# Nanobody variants against a bacterial DUF4440 protein

The target is a bacterial DUF4440 domain-containing protein. The site considered here combines strands, loops and part of a helix, with charged residues bordering hydrophobic patches.

Target sequence: MDDKGEIVELALAWAEAIVSNDAAAIGAFMADEWVIVGPDGATSRADFLALVASGDLAHDAMHGIGDARVETYGATALYTARMLNSGHFRGQAFTADEWTTDVFVRRGTRWHCVLSHVTGAT

Starting nanobody (VHH): EVQLVESGGGLVQPGRSLTLSCAASGFTVSLRNVGWYRQAPGKQRELVAAIVMALRLYADSVKGRFTISRDNAKNSIYLQMNSLRPEDTALYYCAAEPGLRSGGNEYWGQGTQVTVSS

Backbone model:
């Protein structure tokens, strides 16, 4: 399997982990230095996983819309997709429709996400 | 002293737009999870939109029509409401957590009324 195929499989597995709402499973895809960046700033790996572990943030669904764009540059890979997701924040239902780019870095034989960048699709 | 002051509500016709503003004092909105909630008569208060750390979350009923934003320089939170419908009629509240791990919104504004009617 080439690197692009491996990145696609990782992204799908990570979305499944997110919908499982298991912070340890989700965190296994993330480097220690991972952040998610949006229009309102950055959120650390620790803070994101704390929201999941507490149950404050839970996802019910997360699906890509259309084709993903995957680009590789040696030990770095970019995965860009439009993601429709839904869940509950402190018991209140939400949805989000976002363009997401995940940056993966290979360290040894494994890829880990070091950065997710999101912007609203509409 | 912590205050959240909403403004921008009013009576509008269906299909029109409004911008709600929420000016914060006594704390910095960039360091908090913040949101807009609404309550119609006889109904429970519900989430409309929130900024939770780097995430923007919307109620399904307003997705695509409403946009939450934050202006850190003005220490303010906004709700742009487009394509308003009669069912959007409600008292709209701005809310903020006192800290990142506070367990819930502790600071609430007094609300601004939005009425969508012909």
């Amino acid at each position: 399997m080439d690197d692009k195929g491996e990145i696609v499989e990782l992204a799908l597995a990570w979305a499944e982990a997110i919908v499982s709402n298991d912070a340890a499973a989700i965190g296994a895809f993330m480097a220690d230095e991972w952040v998610i960046v949006g229009p309102d700033g950055a959120t650390s790996r620790a803070d994101f996983l704390a929201l999941v572990a507490s149950g404050d943030l839970a996802h019910d669904a997360m699906h890509g819309i259309g084709d993903a764009r995957v680009e590789t540059y040696g030990a770095t890979a970019l995965y860009t997709a439009r993601m429709l997701n839904s869940g509950h924040f402190r018991g209140q239902a939400f949805t989000a429709d976002e363009w997401t780019t995940d940056v993966f870095v290979r360290r040894g034989t494994r890829w880990h996400c070091v950065l997710s960048h999101v912007t609203g699709a509409t | 002293e912590v205050q959240l002051v909403e403004s921008g509500g009013g009576l509008v016709q269906p299909g029109r737009s409004l911008t709600l503003s929420c000016a914060a004092s006594g704390f910095t909105v960039s360091l908090r999870n913040v949101g807009w909630y609404r309550q119609a008569p006889g109904k429970q208060r519900e989430l409309v939109a929130a900024i939770v750390m780097a995430l923007r979350l919307y109620a399904d009923s307003v997705k695509g029509r409403f946009t939450i934003s934050r202006d850190n320089a003005k220490n303010s939170i906004y709700l742009q409401m487009n394509s308003l419908r009669p069912e959007d009629t409600a008292l709209y509240y701005c809310a903020a957590e006192p800290g990142l791990r506070s367990g819930g919104n502790e600071y609430w504004g007094q609300g601004t009324q939005v009425t969508v009617s012909s």

All structures and effects on binding described here are computed by a prediction model, not measured in a laboratory. Numbering is sequential along each chain and follows no antibody scheme.

The starting binder meets the target mainly through CDR2, which contacts the D40 loop, helix residues D47 and L51, and the aromatic F89 and F94. CDR3 adds salt bridges to target D47 and R90. Each variant is built on, and compared with, the best design so far.

## Y58L

Binder Y58, in CDR2, forms a backbone-to-backbone hydrogen bond with target T95. Leucine here is predicted to impair binding and is not kept. The bond survives, and binder L100 gains contact with target D47, so the contacts do not explain the decline.

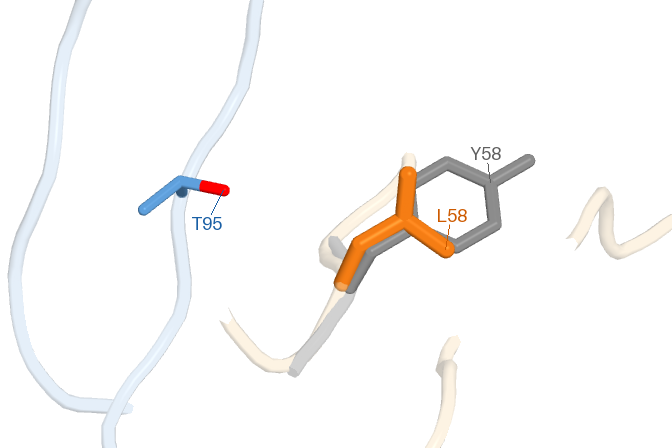
Y58L beside target T95, with the old side chain gray, the new one orange and the target blue. The close-ups each come from a single predicted structure, whose polar contacts are dashed; the discussion ignores those that don't recur across predictions.

## A59T

Binder A59, also in CDR2, only grazes target A93. Threonine leaves predicted binding about the same, so alanine stays. T59 is just as peripheral, which probably explains the tolerance, although binder V52 picks up contact with target L51.

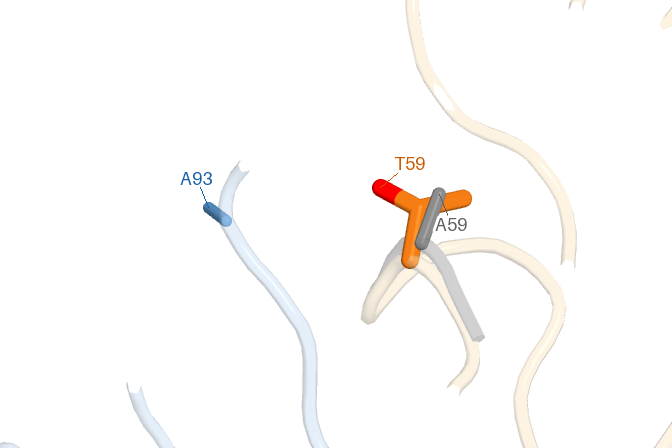
A59T next to target A93.

## M53R

In CDR2, binder M53 lies against target T43, D47 and L51. Arginine is computed to be strongly unfavorable and is dropped. The model cannot place this variant reliably, so its contacts are unknown. A charged group may be costly to bury beside L51, even with the acidic D47 nearby.

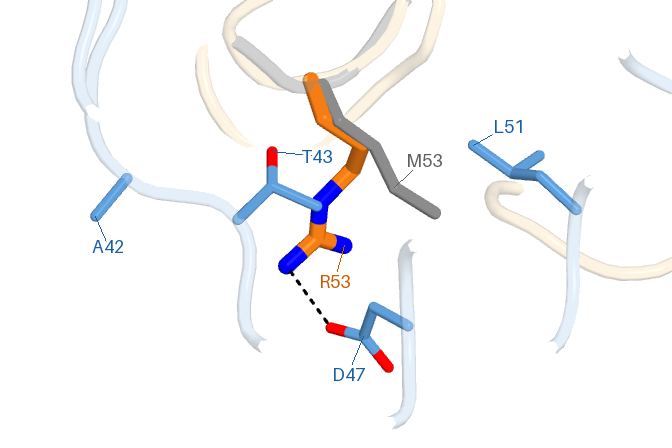
M53R with target A42, T43, D47 and L51.

## I51R

Binder I51, in CDR2, rests against target D40. Arginine is expected to reduce affinity sharply, and isoleucine stays. R51 forms a salt bridge with D40 and a hydrogen bond to its backbone, but binder R70 loses its own bond to that backbone, and binder A54 leaves target I36. The new charge pair seems to come at the expense of the surrounding fit.

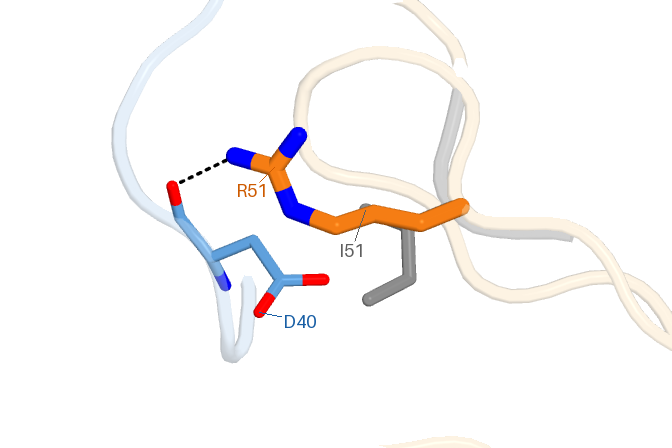
I51R beside target D40.

## M53Y

Tyrosine replaces the binder methionine that touches target T43, D47 and L51. The variant is far less likely to bind, by the model, and is set aside. Y53 keeps those neighbors and binder V52 reaches L51, but the bond from binder R70 to target D40 disappears. A rigid ring may shift CDR2 where a flexible chain can adapt.

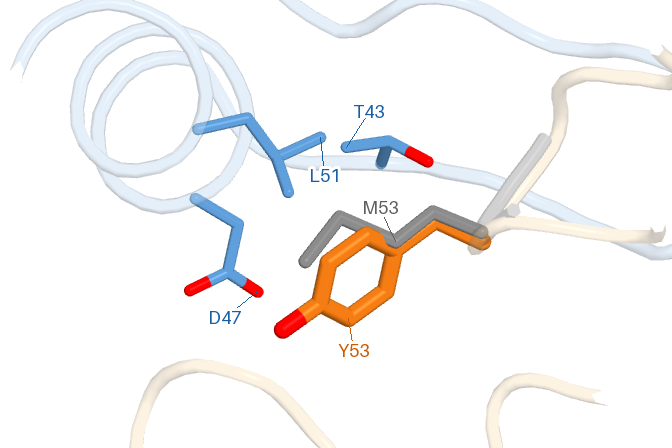
M53Y among target T43, D47 and L51.

## G103A

Binder G103, in CDR3, has no consistent contact with the target. Alanine is computed to be roughly neutral and is not adopted. It finds no lasting partner either, suggesting that the added methyl group lies outside the interface.

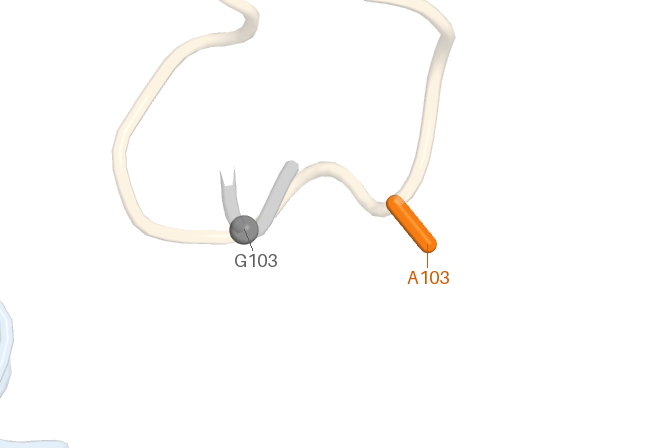
G103A, with the old binder overlaid on the new pose and no target residue close enough to draw.

## V52M

Binder V52, in CDR2, sits against target F89. Methionine is predicted to impair binding severely, so valine remains. No dependable binding geometry emerges. Both residues are hydrophobic, so the likely difficulty is fitting a longer chain into a space suited to a short, branched one.

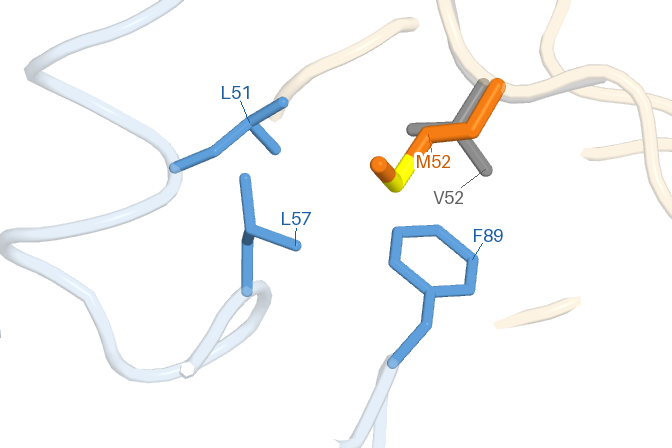
V52M with target L51, L57 and F89.

## R56H + Y58T

Binder R56 touches target P39 and forms a salt bridge with D40, while binder Y58 bonds to the backbone of target T95. Together, these CDR2 edits are expected to reduce affinity greatly, and neither is kept. H56 still touches P39 and D40, but a hydrogen bond replaces the salt bridge. T58 loses the backbone bond and only skims target A93, F94 and T95. Either loss could matter.

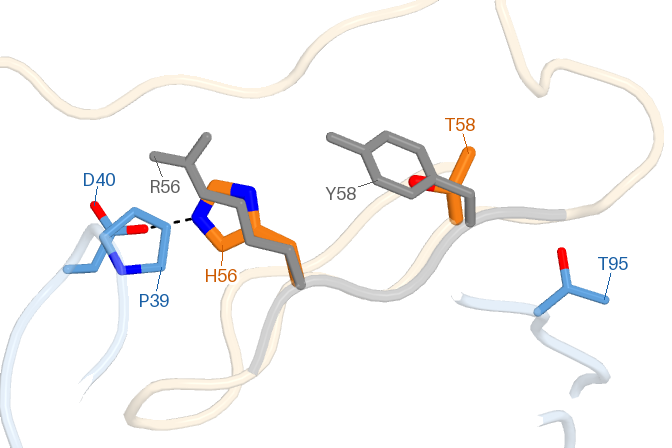
R56H + Y58T with target P39, D40 and T95.

## M53L

Leucine takes the place of binder M53 against target T43, D47 and L51. The edit is computed to be unfavorable, though less so than arginine or tyrosine, and is discarded. L53 holds the same contacts, yet binder R70 again loses its bond to target D40. Hydrophobicity alone appears insufficient: methionine's slender, unbranched shape probably matters too.

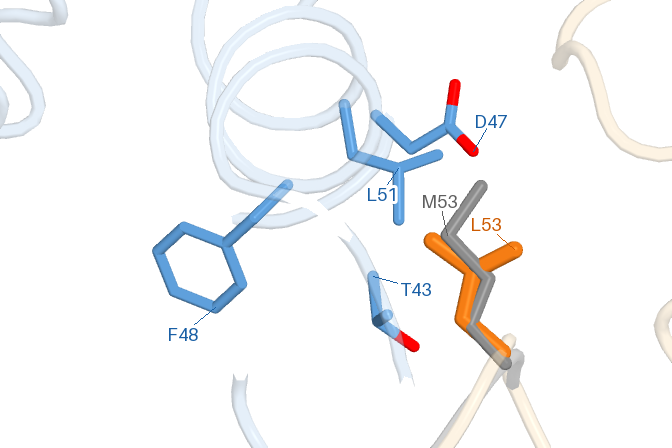
M53L among target T43, D47, F48 and L51.

## A54F

Binder A54, in CDR2, nestles against target I36, and its backbone bonds to target T43. With phenylalanine, the nanobody is much less likely to bind, by the model, so alanine stays. The complex cannot be modelled with confidence, plausibly because the ring has no room where the backbone approaches the target so closely.

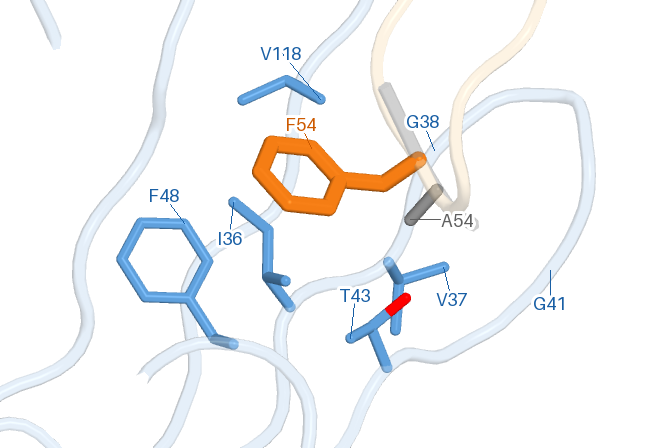
A54F with nearby target residues, including I36, T43, F48 and V118.

## L31D + E106D

Neither binder L31 in CDR1 nor E106 in CDR3 makes a stable target contact. Changing both to aspartate is predicted to improve binding, and this becomes the best design so far. D106 forms a salt bridge with target R90, binder Y58 adds backbone hydrogen bonding to target T95, and D31 remains without a partner. The shorter acid at 106 may meet R90 more readily, but the effects of the edits cannot be separated.

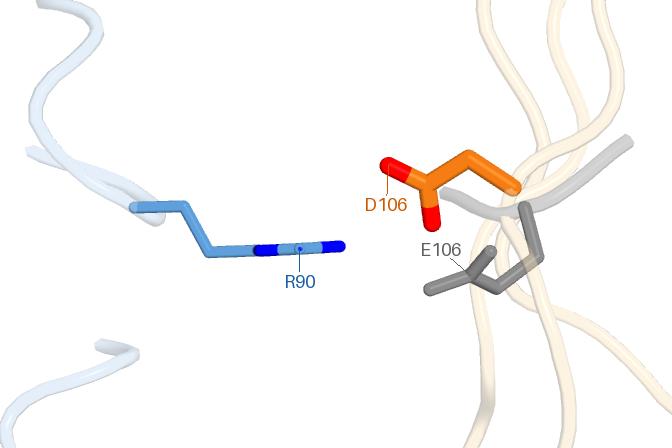
E106D beside target R90.

## G99L

Binder G99, in CDR3, has no persistent contact with the target. Leucine is expected to enhance affinity and is carried forward with L31D + E106D. The backbones of binder P98 and L99 now bond to target R90, binder N33 meets target F89, and binder L100 meets target A50. R90 gives up its salt bridge with binder D106 and its close packing with binder E97. Replacing a flexible glycine may settle the loop into a shape that presents its backbone to R90.

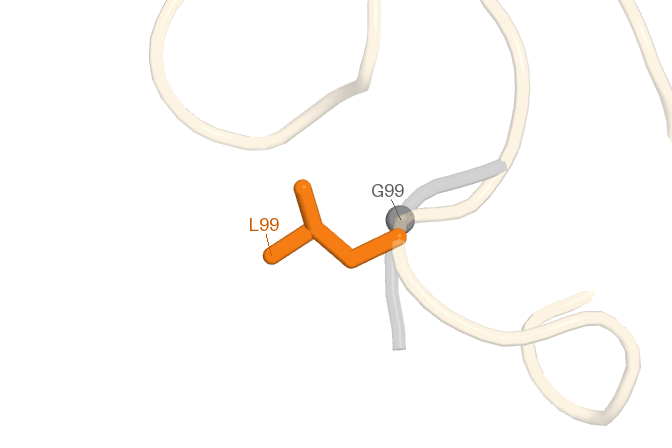
G99L, with no target residue near enough to be shown.

## N33I + I51H

Binder N33, in CDR1, now touches target F89, while binder I51 lies against target D40. This pair of edits is computed to be highly unfavorable and is not retained. I33 keeps the F89 contact and H51 hydrogen-bonds to D40. Binder R70 touches D40 but no longer bonds to its backbone, and binder L99 replaces L100 against target L51. As with I51R, a polar residue at 51 may disturb the fit around D40, though N33I could also contribute.

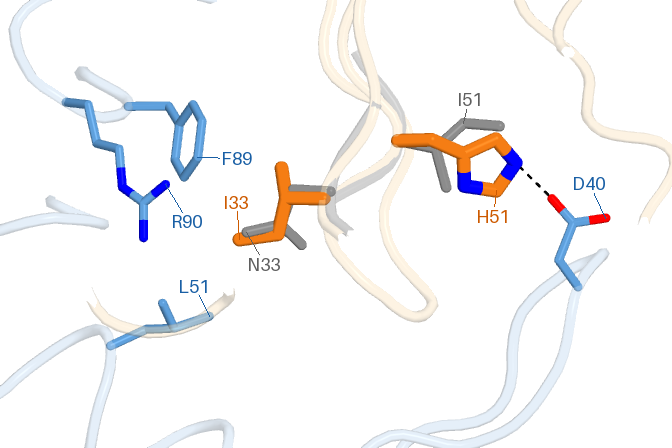
N33I + I51H with target D40, L51, F89 and R90.

## A54S + L100F

Binder A54 contacts target I36 and A42 and bonds to T43, while binder L100, in CDR3, covers target A50 and L51. Predicted affinity is about unchanged by these edits, and neither is adopted. S54 adds hydrogen bonds to I36 and T43, binder L55 takes over packing against I36, and F100 extends to target D47. The new bonds may only repay the cost of removing water from serine, or the edits may offset each other.

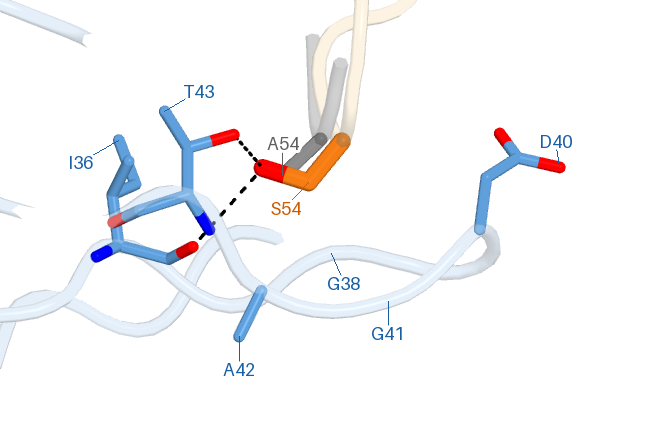
A54S with nearby target residues, including I36, G41, A42 and T43.

## A54L + Y58L

Binder A54 and Y58 hold target T43 and T95, respectively, through backbone hydrogen bonds. Leucine at both positions is predicted to impair binding heavily, and the variant is dropped. Those bonds vanish: L54 lies against target I36, V37, G38 and V118, while L58 merely brushes target Q92. Binder N33 and D60 also lose contacts, suggesting a shifted pose. Y58L was unfavorable alone, and bulk at 54 probably adds to the cost.

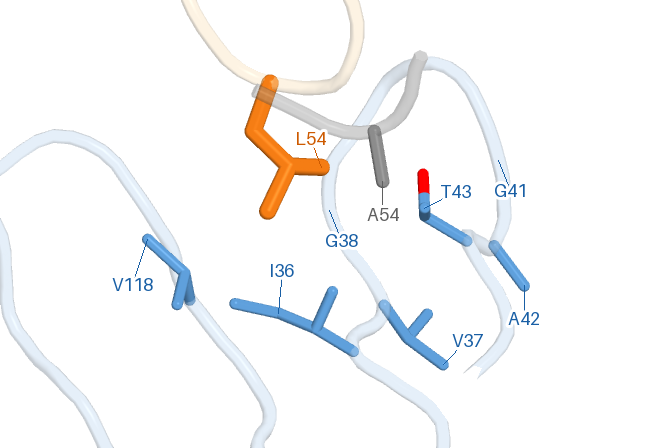
A54L with nearby target residues, including I36, V37, G38 and V118.

## R101P

Binder R101, in CDR3, touches target D56 and R90, bringing like charges together at R90. Proline makes little difference to predicted binding, so arginine stays. P101 contacts target S54 and D56. Target R90 regains its salt bridge with binder D106 but loses its bond to binder P98. Relief of repulsion and loss of that bond may roughly cancel.

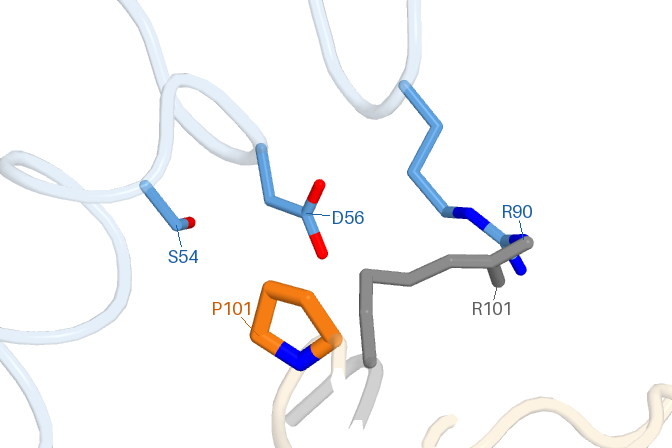
R101P near target S54, D56 and R90.

## A54T + E97V

Binder A54 sits against target I36 and A42 and bonds to T43, while binder E97, in CDR3, forms a salt bridge with target R90. The double variant is less likely to bind, by the model, and is not kept. T54 bonds to the backbone of target G38 and G41 instead of T43. V97 touches target F89 and R90 but cannot pair with the charge, and binder P98 loses its R90 bond. Branching at 54, the missing acid, or both may be responsible.

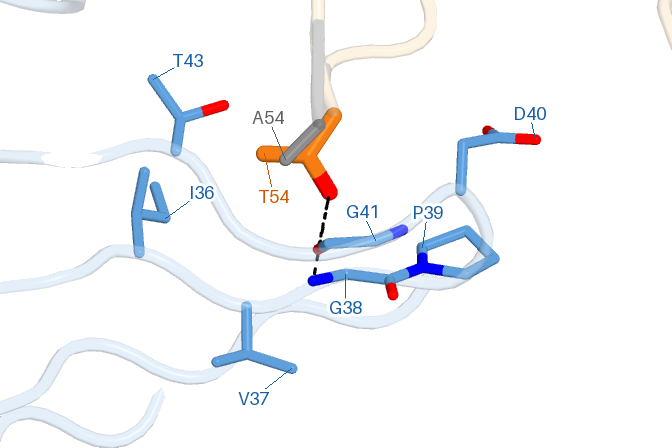
A54T with nearby target residues, including I36, G38, G41 and T43.

## A59L

Binder A59 makes only glancing contact with target A93 and T95. Leucine is expected to leave affinity much as it is and is not carried forward. L59 remains marginal, while binder K63 gains contact with target L84 and binder L100 loses target A50. As with threonine, the larger side chain seems to have room but little to engage.

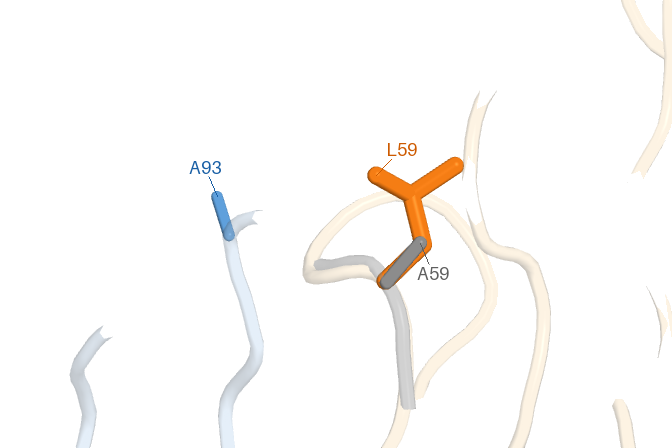
A59L next to target A93.

## E97R

This edit reverses the charge of binder E97, a salt-bridge partner of target R90. It is predicted to impair binding, and glutamate stays. R97 puts a positive charge against R90, and binder P98 loses its bond there. Repulsion probably outweighs the restored salt bridge from binder D106 and a new backbone bond from binder R101 to target D56.

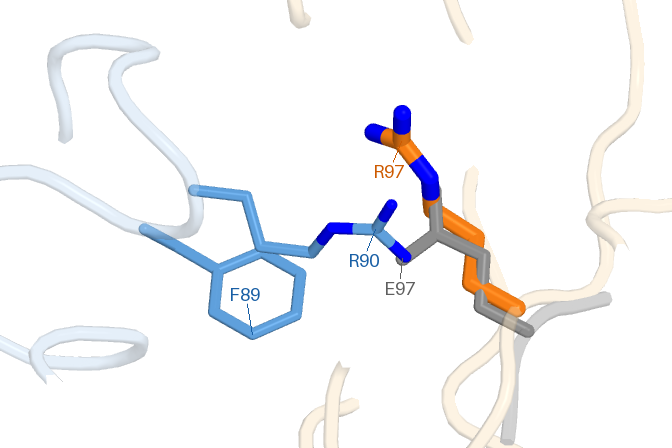
E97R with target F89 and R90.

## The best design overall

The best design carries L31D + G99L + E106D. It is far more likely to bind than the starting nanobody, by the model, and its interface is predicted with confidence.

Final sequence: EVQLVESGGGLVQPGRSLTLSCAASGFTVSDRNVGWYRQAPGKQRELVAAIVMALRLYADSVKGRFTISRDNAKNSIYLQMNSLRPEDTALYYCAAEPLLRSGGNDYWGQGTQVTVSS

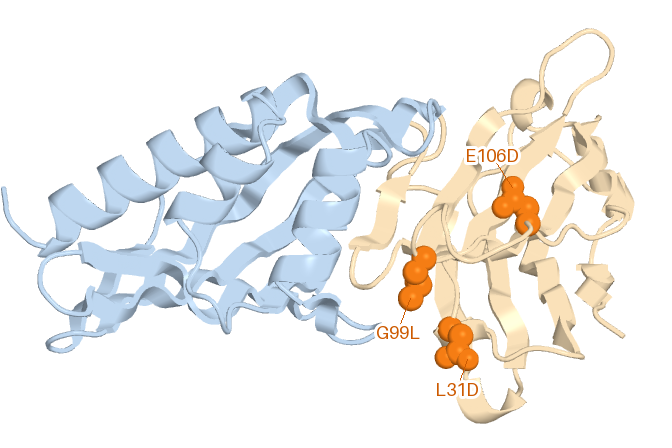
The whole final complex, with the target pale blue, the binder pale orange and side chains that differ from the start as orange spheres.

## What this target wants from a binder

The predictions favor a closely fitted CDR2: isoleucine at 51, compact valine at 52 against target F89, flexible methionine at 53 against the helix, and a small residue at 54, where serine is tolerated alongside L100F. They also favor keeping binder R56 and framework R70 engaged with target D40, and tyrosine at 58 with its backbone paired to target T95. Binder L47, L57 and D60 contribute contacts but were not varied.

In CDR3, the predictions favor a loop organized around target R90, with an acid at 97, leucine in place of glycine at 99, and a hydrophobic residue at 100 against target A50 and L51. Aspartates at 31 and 106 are supported only as a pair, and the D106 salt bridge is absent from the final model. Binder positions 59, 101 and 103 tolerate the edits tried.

The changes to avoid, by the model, are added bulk at binder positions 52 and 54, a charged, aromatic or branched residue at 53, a positive charge at 97, and new polar contacts at 51 that cost R70 its hydrogen bond to target D40.